# A helical minibinder against bacterial leucine--tRNA ligase

Target, bacterial leucine--tRNA ligase (possibly a single domain of it): MHTQAWPEVDQAAAVDERITLVVQVNGKVRDRIEAPAGIGEEEARSLALASEAVQKHLGGKQPRKVILVGGKLVNIVV

Starting design, an 82-residue minibinder: SDEDLYEALNDIIEILDELQNGPLRGGELAARLRRLQRAVERFRRLRERRRAAGADDDDEEDIAEIEAIIYEAINEIYAKLQ

The site is a strand surface bordered by loops. On the target it includes nonpolar Val22, Val29, Ile67, Val69 and Leu73, polar Gln24, Asn26 and Asn75, and positively charged Lys28, Arg32, Lys65 and Lys72. The binder meets it with helices 1 and 3. All structures here are computed, so every effect on binding is a prediction, not a measurement.

Each step mutates the working design, the best binder so far, and is compared with it.

## Helix 3 and the contacts with Ile67

Step 1 combines p.Asp17Val and p.Glu65Tyr. Binder Asp17 rests on target Ile67, near the like-charged Glu41, and binder Glu65 forms a salt bridge with target Arg32. The pair is predicted to be very damaging and is dropped. Val17 stays on Ile67, while Tyr65 exchanges the bridge for target Val22 and a hydrogen bond to the Thr20 backbone. Binder Leu16 also leaves target Val69. Removing two acids may suit this basic surface poorly, but their effects cannot be separated.

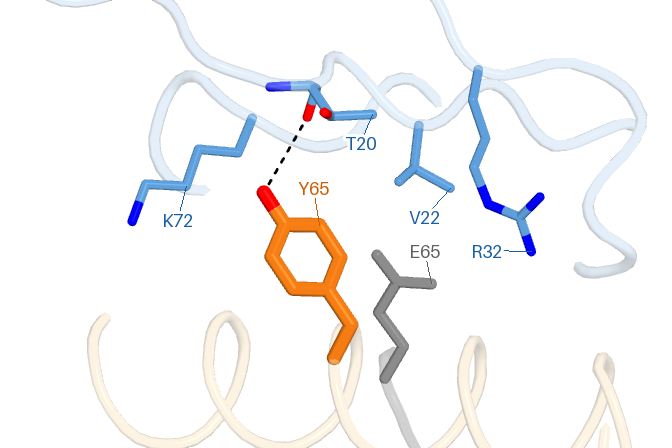
The p.Glu65Tyr site, with the old side chain gray, the new one orange, and target Thr20, Val22, Arg32 and Lys72 blue. Only one of the repeated predictions is pictured each time, with dashes for its possible hydrogen bonds; the discussion ignores those that don't recur across predictions.

Step 2, p.Ile66Leu, alters a residue nestled against target Gln24, Val29 and Leu73. The variant is predicted to bind more weakly, so Ile66 stays. Leucine reaches the same partners, leaving the loss unexplained by contacts, though its branch point, farther from the backbone, may fit less well.

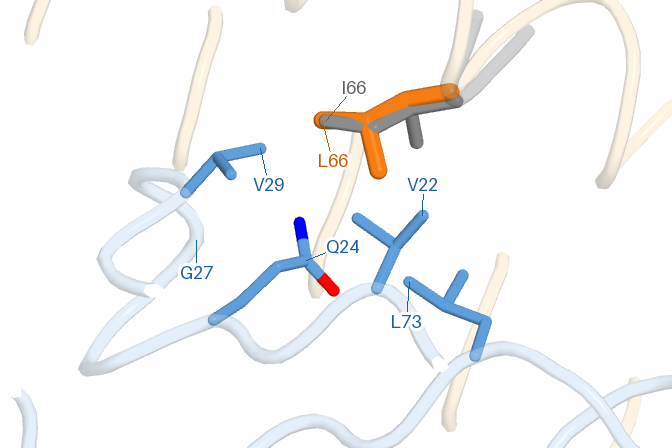
The p.Ile66Leu site with target Gln24, Val29 and Leu73.

In step 3, p.Glu72Leu replaces the salt-bridge partner of target Lys72. The mutation is predicted to be tolerated, without gain, and is not adopted. Leu72 finds no lasting contact, which suggests that the bridge contributes little.

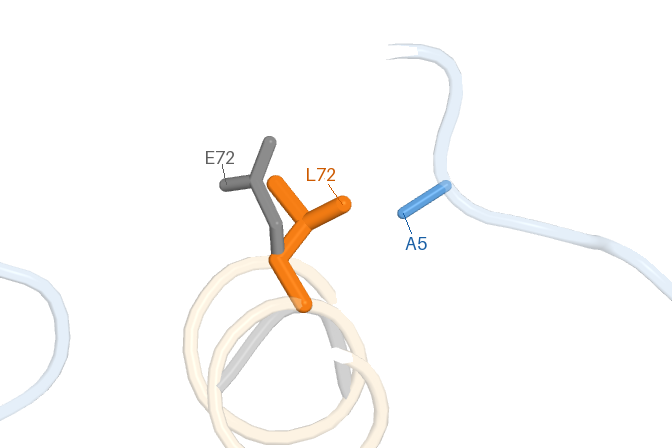
The p.Glu72Leu site and target Ala5, with the old binder superposed on the new pose.

Step 4 brings p.Asp62Tyr and p.Ile69Lys. Binder Asp62 touches target Val29 and pairs with Arg32, and binder Ile69 leans on target Lys72 and Leu73. The predicted effect is strongly negative, and both are discarded. The binder cannot be placed reliably, so its new contacts are unknown. Losing an acid and adding a lysine near target Lys72 could both be unfavorable.

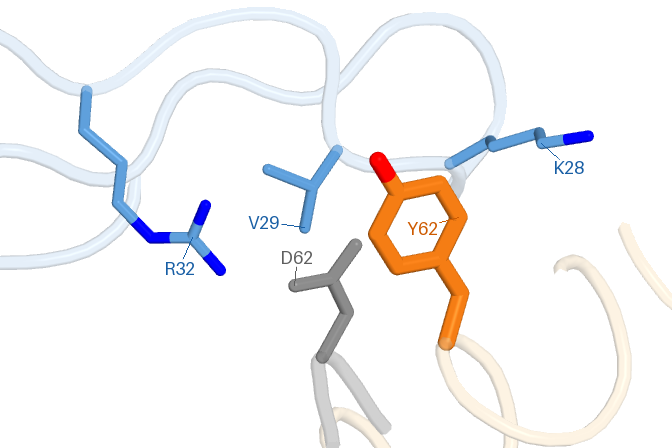
The p.Asp62Tyr site with target Lys28, Val29 and Arg32.

Step 5 makes p.Glu65Asp and p.Ala73Gly, shortening the partner of target Arg32 and trimming an alanine that grazes target Val69 and Gly70. This variant scores below the working design and is set aside. Asp65 keeps the bridge, but Gly73 has no stable contact and binder Leu16 loses target Val69. Glycine may loosen the helix, although the shorter acid could also contribute.

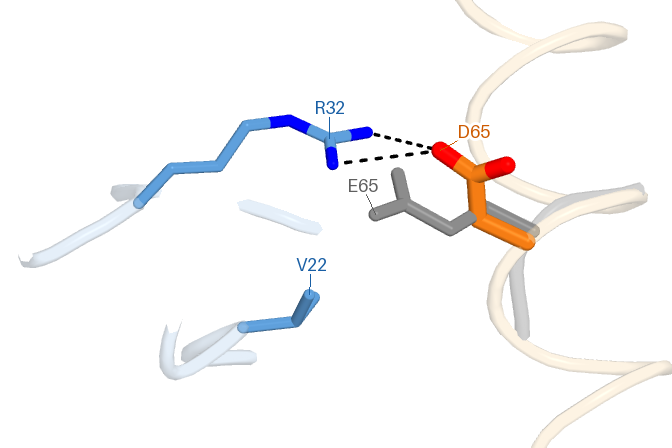
The p.Glu65Asp site with target Val22 and Arg32.

Step 6 tests p.Asp17Glu with p.Glu65Leu, where the old residues contact target Ile67 and Arg32, respectively. Together they are predicted to weaken binding, and neither is kept. Glu17 holds Ile67 and adds a salt bridge to target Lys65, while Leu65 gives up Arg32 for target Val22. The new interactions apparently fail to repay what is lost.

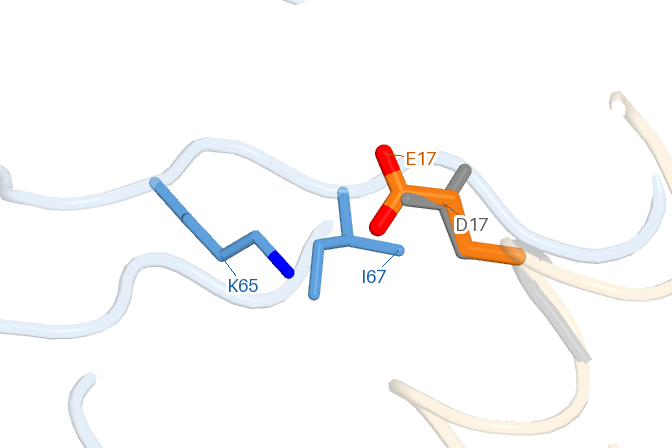
The p.Asp17Glu site with target Lys65 and Ile67.

## The surface around Gln24, Leu73 and Asn75

Step 7 joins p.Glu14Tyr to p.Ile66Met. Binder Glu14 pairs with target Lys65, and Ile66 lies on target Gln24, Val29 and Leu73. The predicted effect is negative, so the working design stands. Tyr14 trades the bridge for target Ile67, Met66 loses Leu73, and binder Glu65 picks up target Val22. Either lost contact might be responsible.

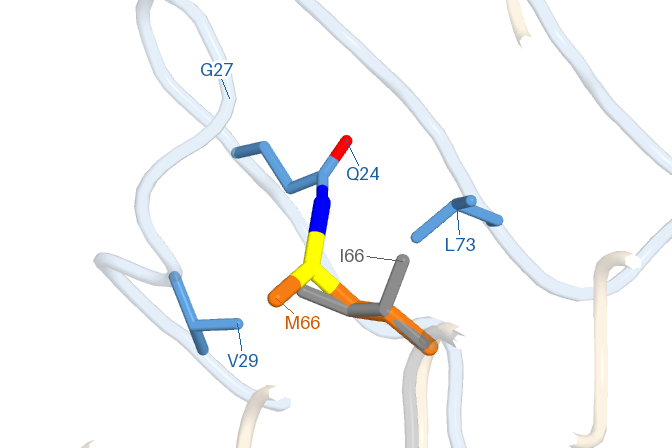
The p.Ile66Met site with target Gln24, Val29 and Leu73.

Step 8 changes helix 1 through p.Asn10Tyr and p.Ile13Leu. Binder Asn10 touches target Asn26 and hydrogen-bonds to Asn75 and the Gly27 backbone; binder Ile13 covers target Ile67, Leu73 and Asn75. The variant is predicted to bind far more weakly and is abandoned. Tyr10 contacts only target Val77, and Leu13 shifts from Ile67 to target Val69. A bulky ring probably cannot reproduce the small amide's hydrogen bonds, though Leu13 may share the cost.

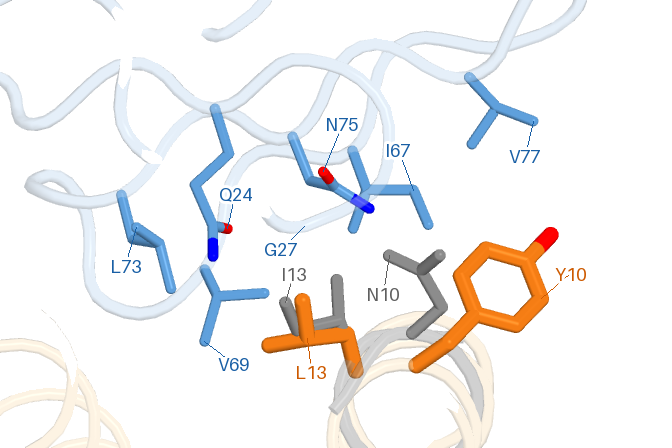
The p.Asn10Tyr and p.Ile13Leu sites with target Gly27, Ile67, Val69, Leu73, Asn75 and Val77.

Step 9 applies p.Asp62Ala and p.Ile66Phe. Both old residues touch target Val29, with Asp62 also bridging to Arg32 and Ile66 reaching Gln24 and Leu73. The combination is predicted to be severely damaging and is rejected. Ala62 retains only Val29, and Phe66 only Leu73. A missing charge pair and an oversized ring are both plausible causes.

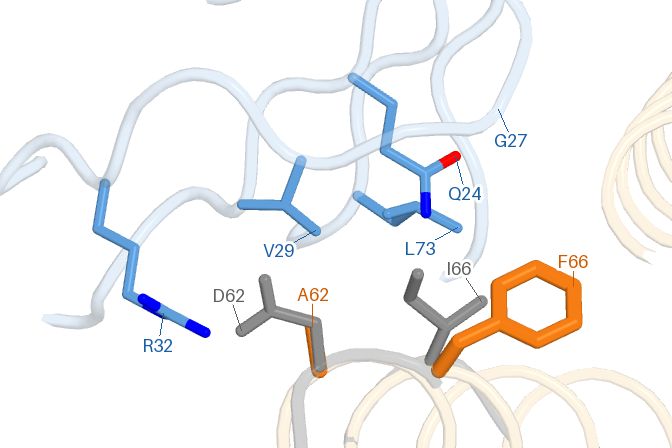
The p.Asp62Ala and p.Ile66Phe sites with target Gln24, Val29, Arg32 and Leu73.

Step 10 isolates p.Ile66Met, again replacing the isoleucine against target Gln24, Val29 and Leu73. It scores below the working design and is not retained. Methionine once more misses Leu73, suggesting that a long, flexible chain fits poorly. This mutation could account for the decline in step 7 without any harm from Tyr14.

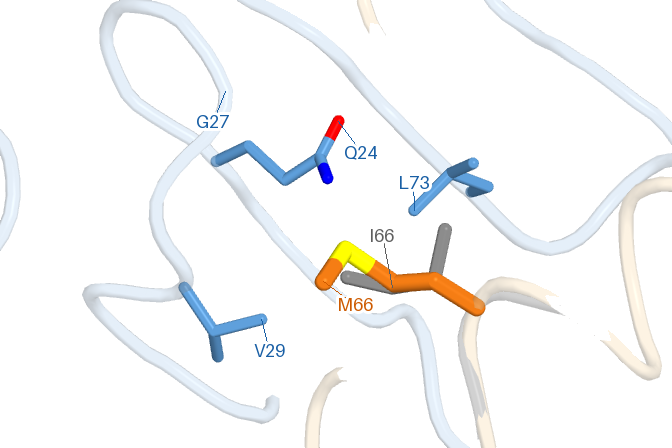
The p.Ile66Met site and target Gln24, Val29 and Leu73, with the old binder superposed on the new pose.

Step 11, p.Ile66Val, removes one carbon from that same side chain. The mutation is predicted to be advantageous and enters the working design. Val66 keeps target Gln24 and Leu73 but releases Val29, and binder Glu14 loses its bridge to target Lys65. These losses do not explain the gain. Taken with leucine, methionine and phenylalanine, the result suggests a tight space that prefers a compact side chain branched at the beta carbon.

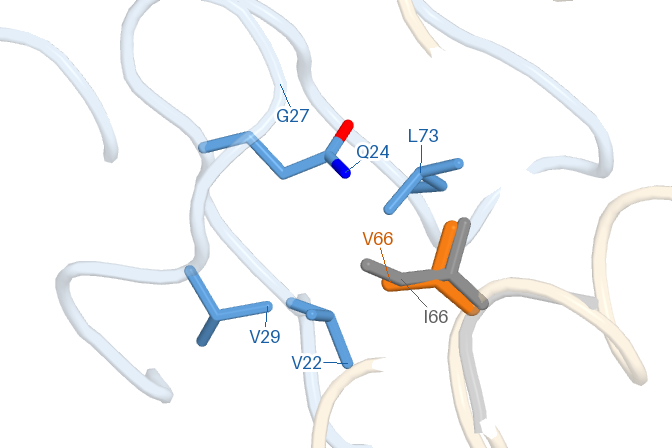
The p.Ile66Val site with target Gln24, Val29 and Leu73.

## The flanks near Arg32, Gly27 and Lys72

Step 12 introduces p.Glu65Trp and p.Ala73Tyr. Binder Glu65 now touches target Val22 while pairing with Arg32, and Ala73 skims target Val69 and Gly70. The two are predicted to weaken binding and are left behind. Trp65 spreads over target Thr20, Val22 and Arg32, and Tyr73 settles on Val69 and Gly70, but the salt bridge disappears and binder Leu16 loses target Val69. The rings may prevent the helices from seating well.

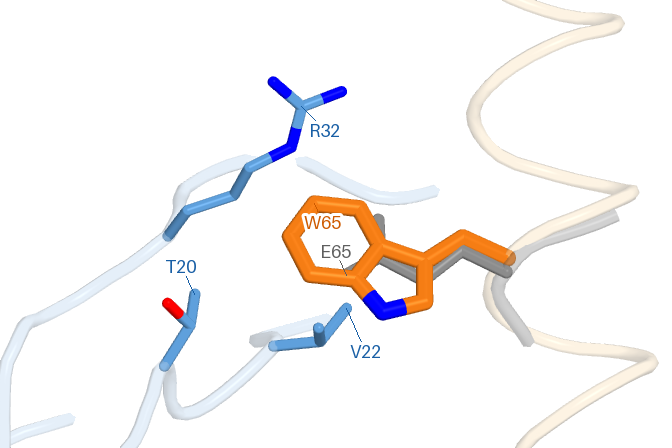
The p.Glu65Trp site with target Thr20, Val22 and Arg32.

Step 13 pairs p.Tyr6Phe with p.Asp17Thr. Binder Tyr6 lies along target Gly27 and Lys28, and Asp17 against target Ile67. The variant scores far below the working design, which stays as it is. Both replacements keep those partners, yet binder Asn10 loses its contact with target Asn26 and its hydrogen bonds to the Asn26 and Gly27 backbone. Helix 1 may have shifted, though which mutation would cause that is unclear.

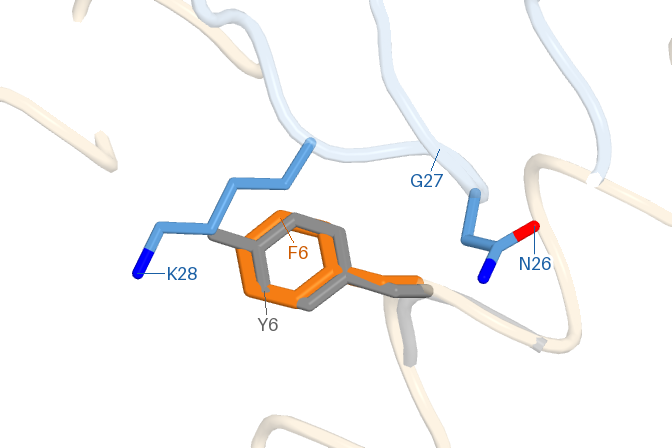
The p.Tyr6Phe site with target Asn26, Gly27 and Lys28.

Step 14 enlarges two residues with p.Asp62Glu and p.Ile69Tyr. Binder Asp62 contacts target Val29 and Arg32, while Ile69 now meets target Val22, Lys72 and Leu73. Binding is predicted to be much weaker, and neither mutation is carried forward. Tyr69 keeps the same neighbors, but Glu62 loses the Arg32 bridge despite its charge. The acid's reach may matter, although crowding by tyrosine is also possible.

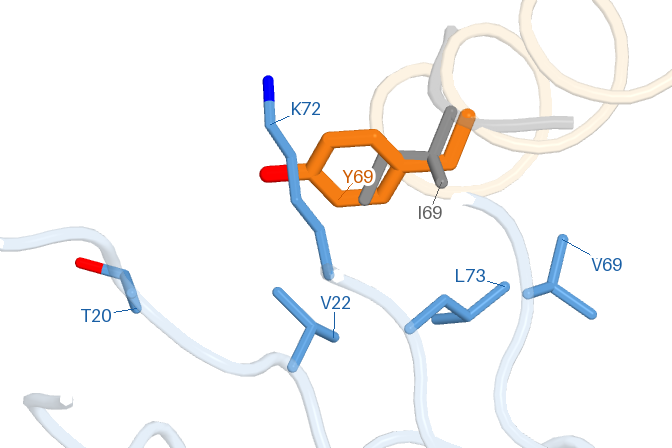
The p.Ile69Tyr site with target Val22, Lys72 and Leu73.

Step 15 makes p.Asp17Ser and p.Ile69Glu, replacing a contact with target Ile67 and the isoleucine on target Val22, Lys72 and Leu73. The predicted effect is negative, and the pair is dropped. Ser17 only brushes target Ile67 and Val69, Glu69 loses Val22, and binder Ile13 leaves Leu73. Binder Glu14 regains target Lys65, but this seemingly cannot offset the thinner nonpolar packing.

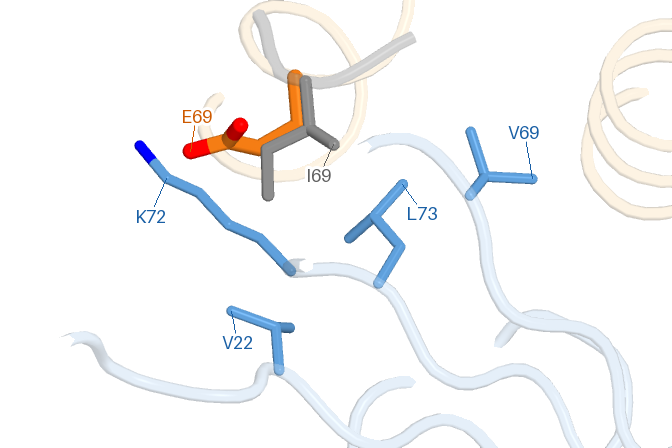
The p.Ile69Glu site with target Val22, Lys72 and Leu73.

Step 16, p.Glu14Gln, neutralizes a residue that now only grazes target Ile67 and Val77. It scores level with the working design, so Glu14 remains. Gln14 hydrogen-bonds to target Lys65, and the charge here appears dispensable.

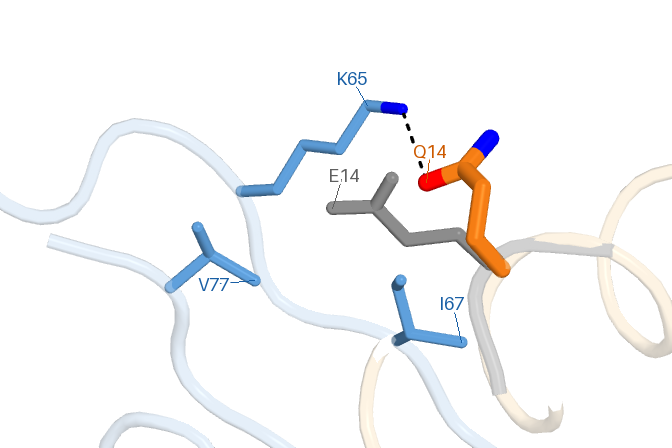
The p.Glu14Gln site with target Lys65, Ile67 and Val77.

Step 17 uses p.Ile69Asp alone at the position facing target Val22, Lys72 and Leu73. It is predicted to be damaging and is not kept. Asp69 gains a salt bridge to Lys72, and binder Gln20 hydrogen-bonds to the backbone of target Leu68 and Gly70. However, Asp69 loses Val22 and binder Ile13 loses Leu73. As with glutamate, a charged group seems a poor substitute for nonpolar packing here.

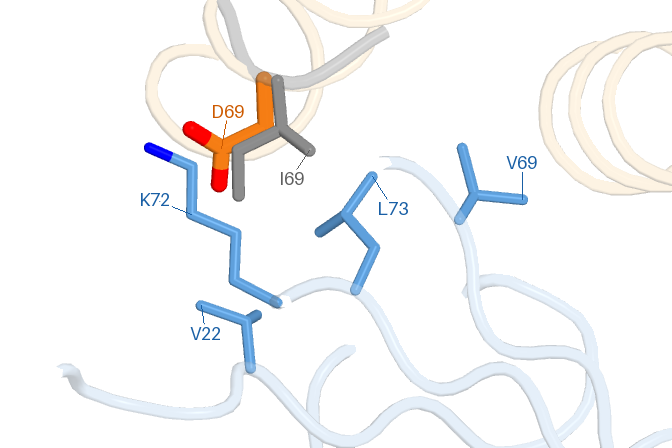
The p.Ile69Asp site with target Val22, Lys72 and Leu73.

## Contacts with Asn75, Arg32 and Lys28

Step 18 combines p.Ile13Thr and p.Glu65Thr. Binder Ile13 sits on target Ile67, Leu73 and Asn75, and Glu65 contacts target Val22 and Arg32. The variant is predicted to bind more tightly and becomes the working design. Thr13 touches target Ile67, Val69 and Asn75 and hydrogen-bonds to Asn75, while Thr65 replaces the Arg32 salt bridge with a hydrogen bond. Binder Glu14 gains target Ile67, whereas Leu16 loses target Val69 and Asn10 its bond to the target Asn26 backbone. Threonine's methyl and hydroxyl may suit these partly polar surroundings, but neither mutation can be credited alone.

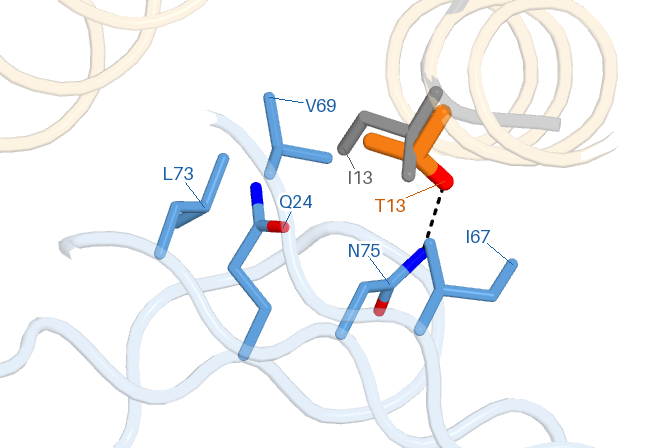
The p.Ile13Thr site with target Ile67, Val69, Leu73 and Asn75.

Step 19 tests p.Tyr6Asp and p.Thr65Val, replacing the ring against target Gly27 and Lys28 and the hydroxyl bonded to target Arg32. The pair is predicted to be tolerated, with no advantage, and is not adopted. Asp6 keeps both neighbors, while Val65 makes only glancing contact with target Val22 and Arg32. Neither the ring nor the hydrogen bond seems essential, unless opposing effects cancel.

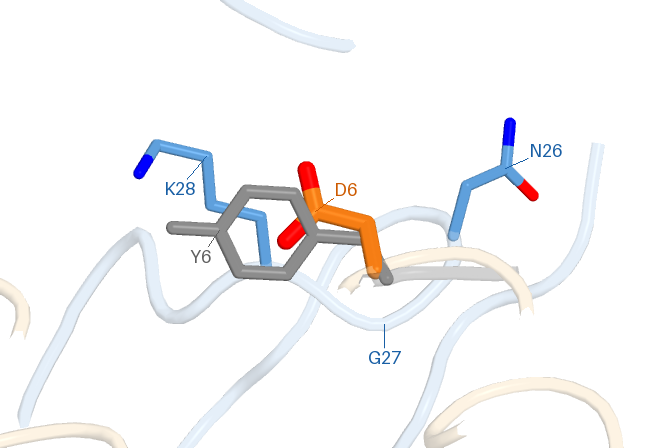
The p.Tyr6Asp site with target Asn26, Gly27 and Lys28.

## The whole interface

The best design comes from step 18 and carries p.Ile13Thr, p.Glu65Thr and p.Ile66Val. It scores far above the start, and its interface is predicted with confidence.

Final design: SDEDLYEALNDITEILDELQNGPLRGGELAARLRRLQRAVERFRRLRERRRAAGADDDDEEDIATVEAIIYEAINEIYAKLQ

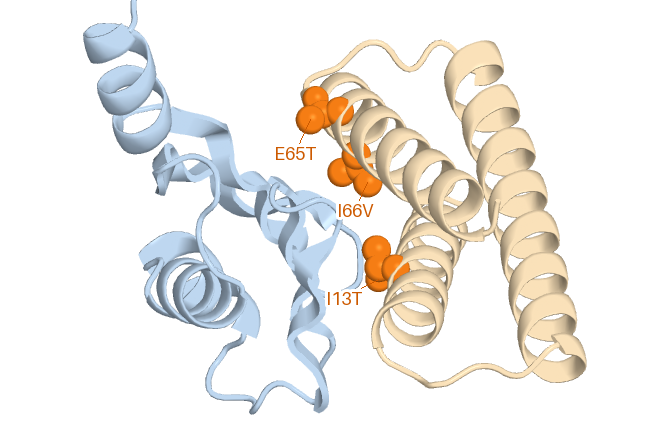
The final complex, with the target pale blue, the binder pale orange, and side chains that differ from the start as orange spheres.

On helix 3, the predictions favor compact nonpolar residues: Val66 against target Gln24 and Leu73, and Ile69 against target Val69, Lys72 and Leu73. Beside them, they favor Asp62 paired with target Arg32 and a small residue such as threonine at binder position 65. On helix 1, they favor Asn10 and Thr13, both hydrogen-bonded to target Asn75, and Asp17, which in the final model touches target Ile67 and pairs with Lys65. The evidence for positions 10, 13, 17, 62 and 65 comes only from paired mutations.

Binder positions 14 and 72, and perhaps 6, look more permissive, while the bridge from Asp59 to target Lys28 is untested. The predictions argue against leucine or longer side chains at binder position 66, charge at 69, and, less certainly, aromatic rings at 10, 62, 65 and 69. On this target, they favor a close fit over simply adding bulk or salt bridges.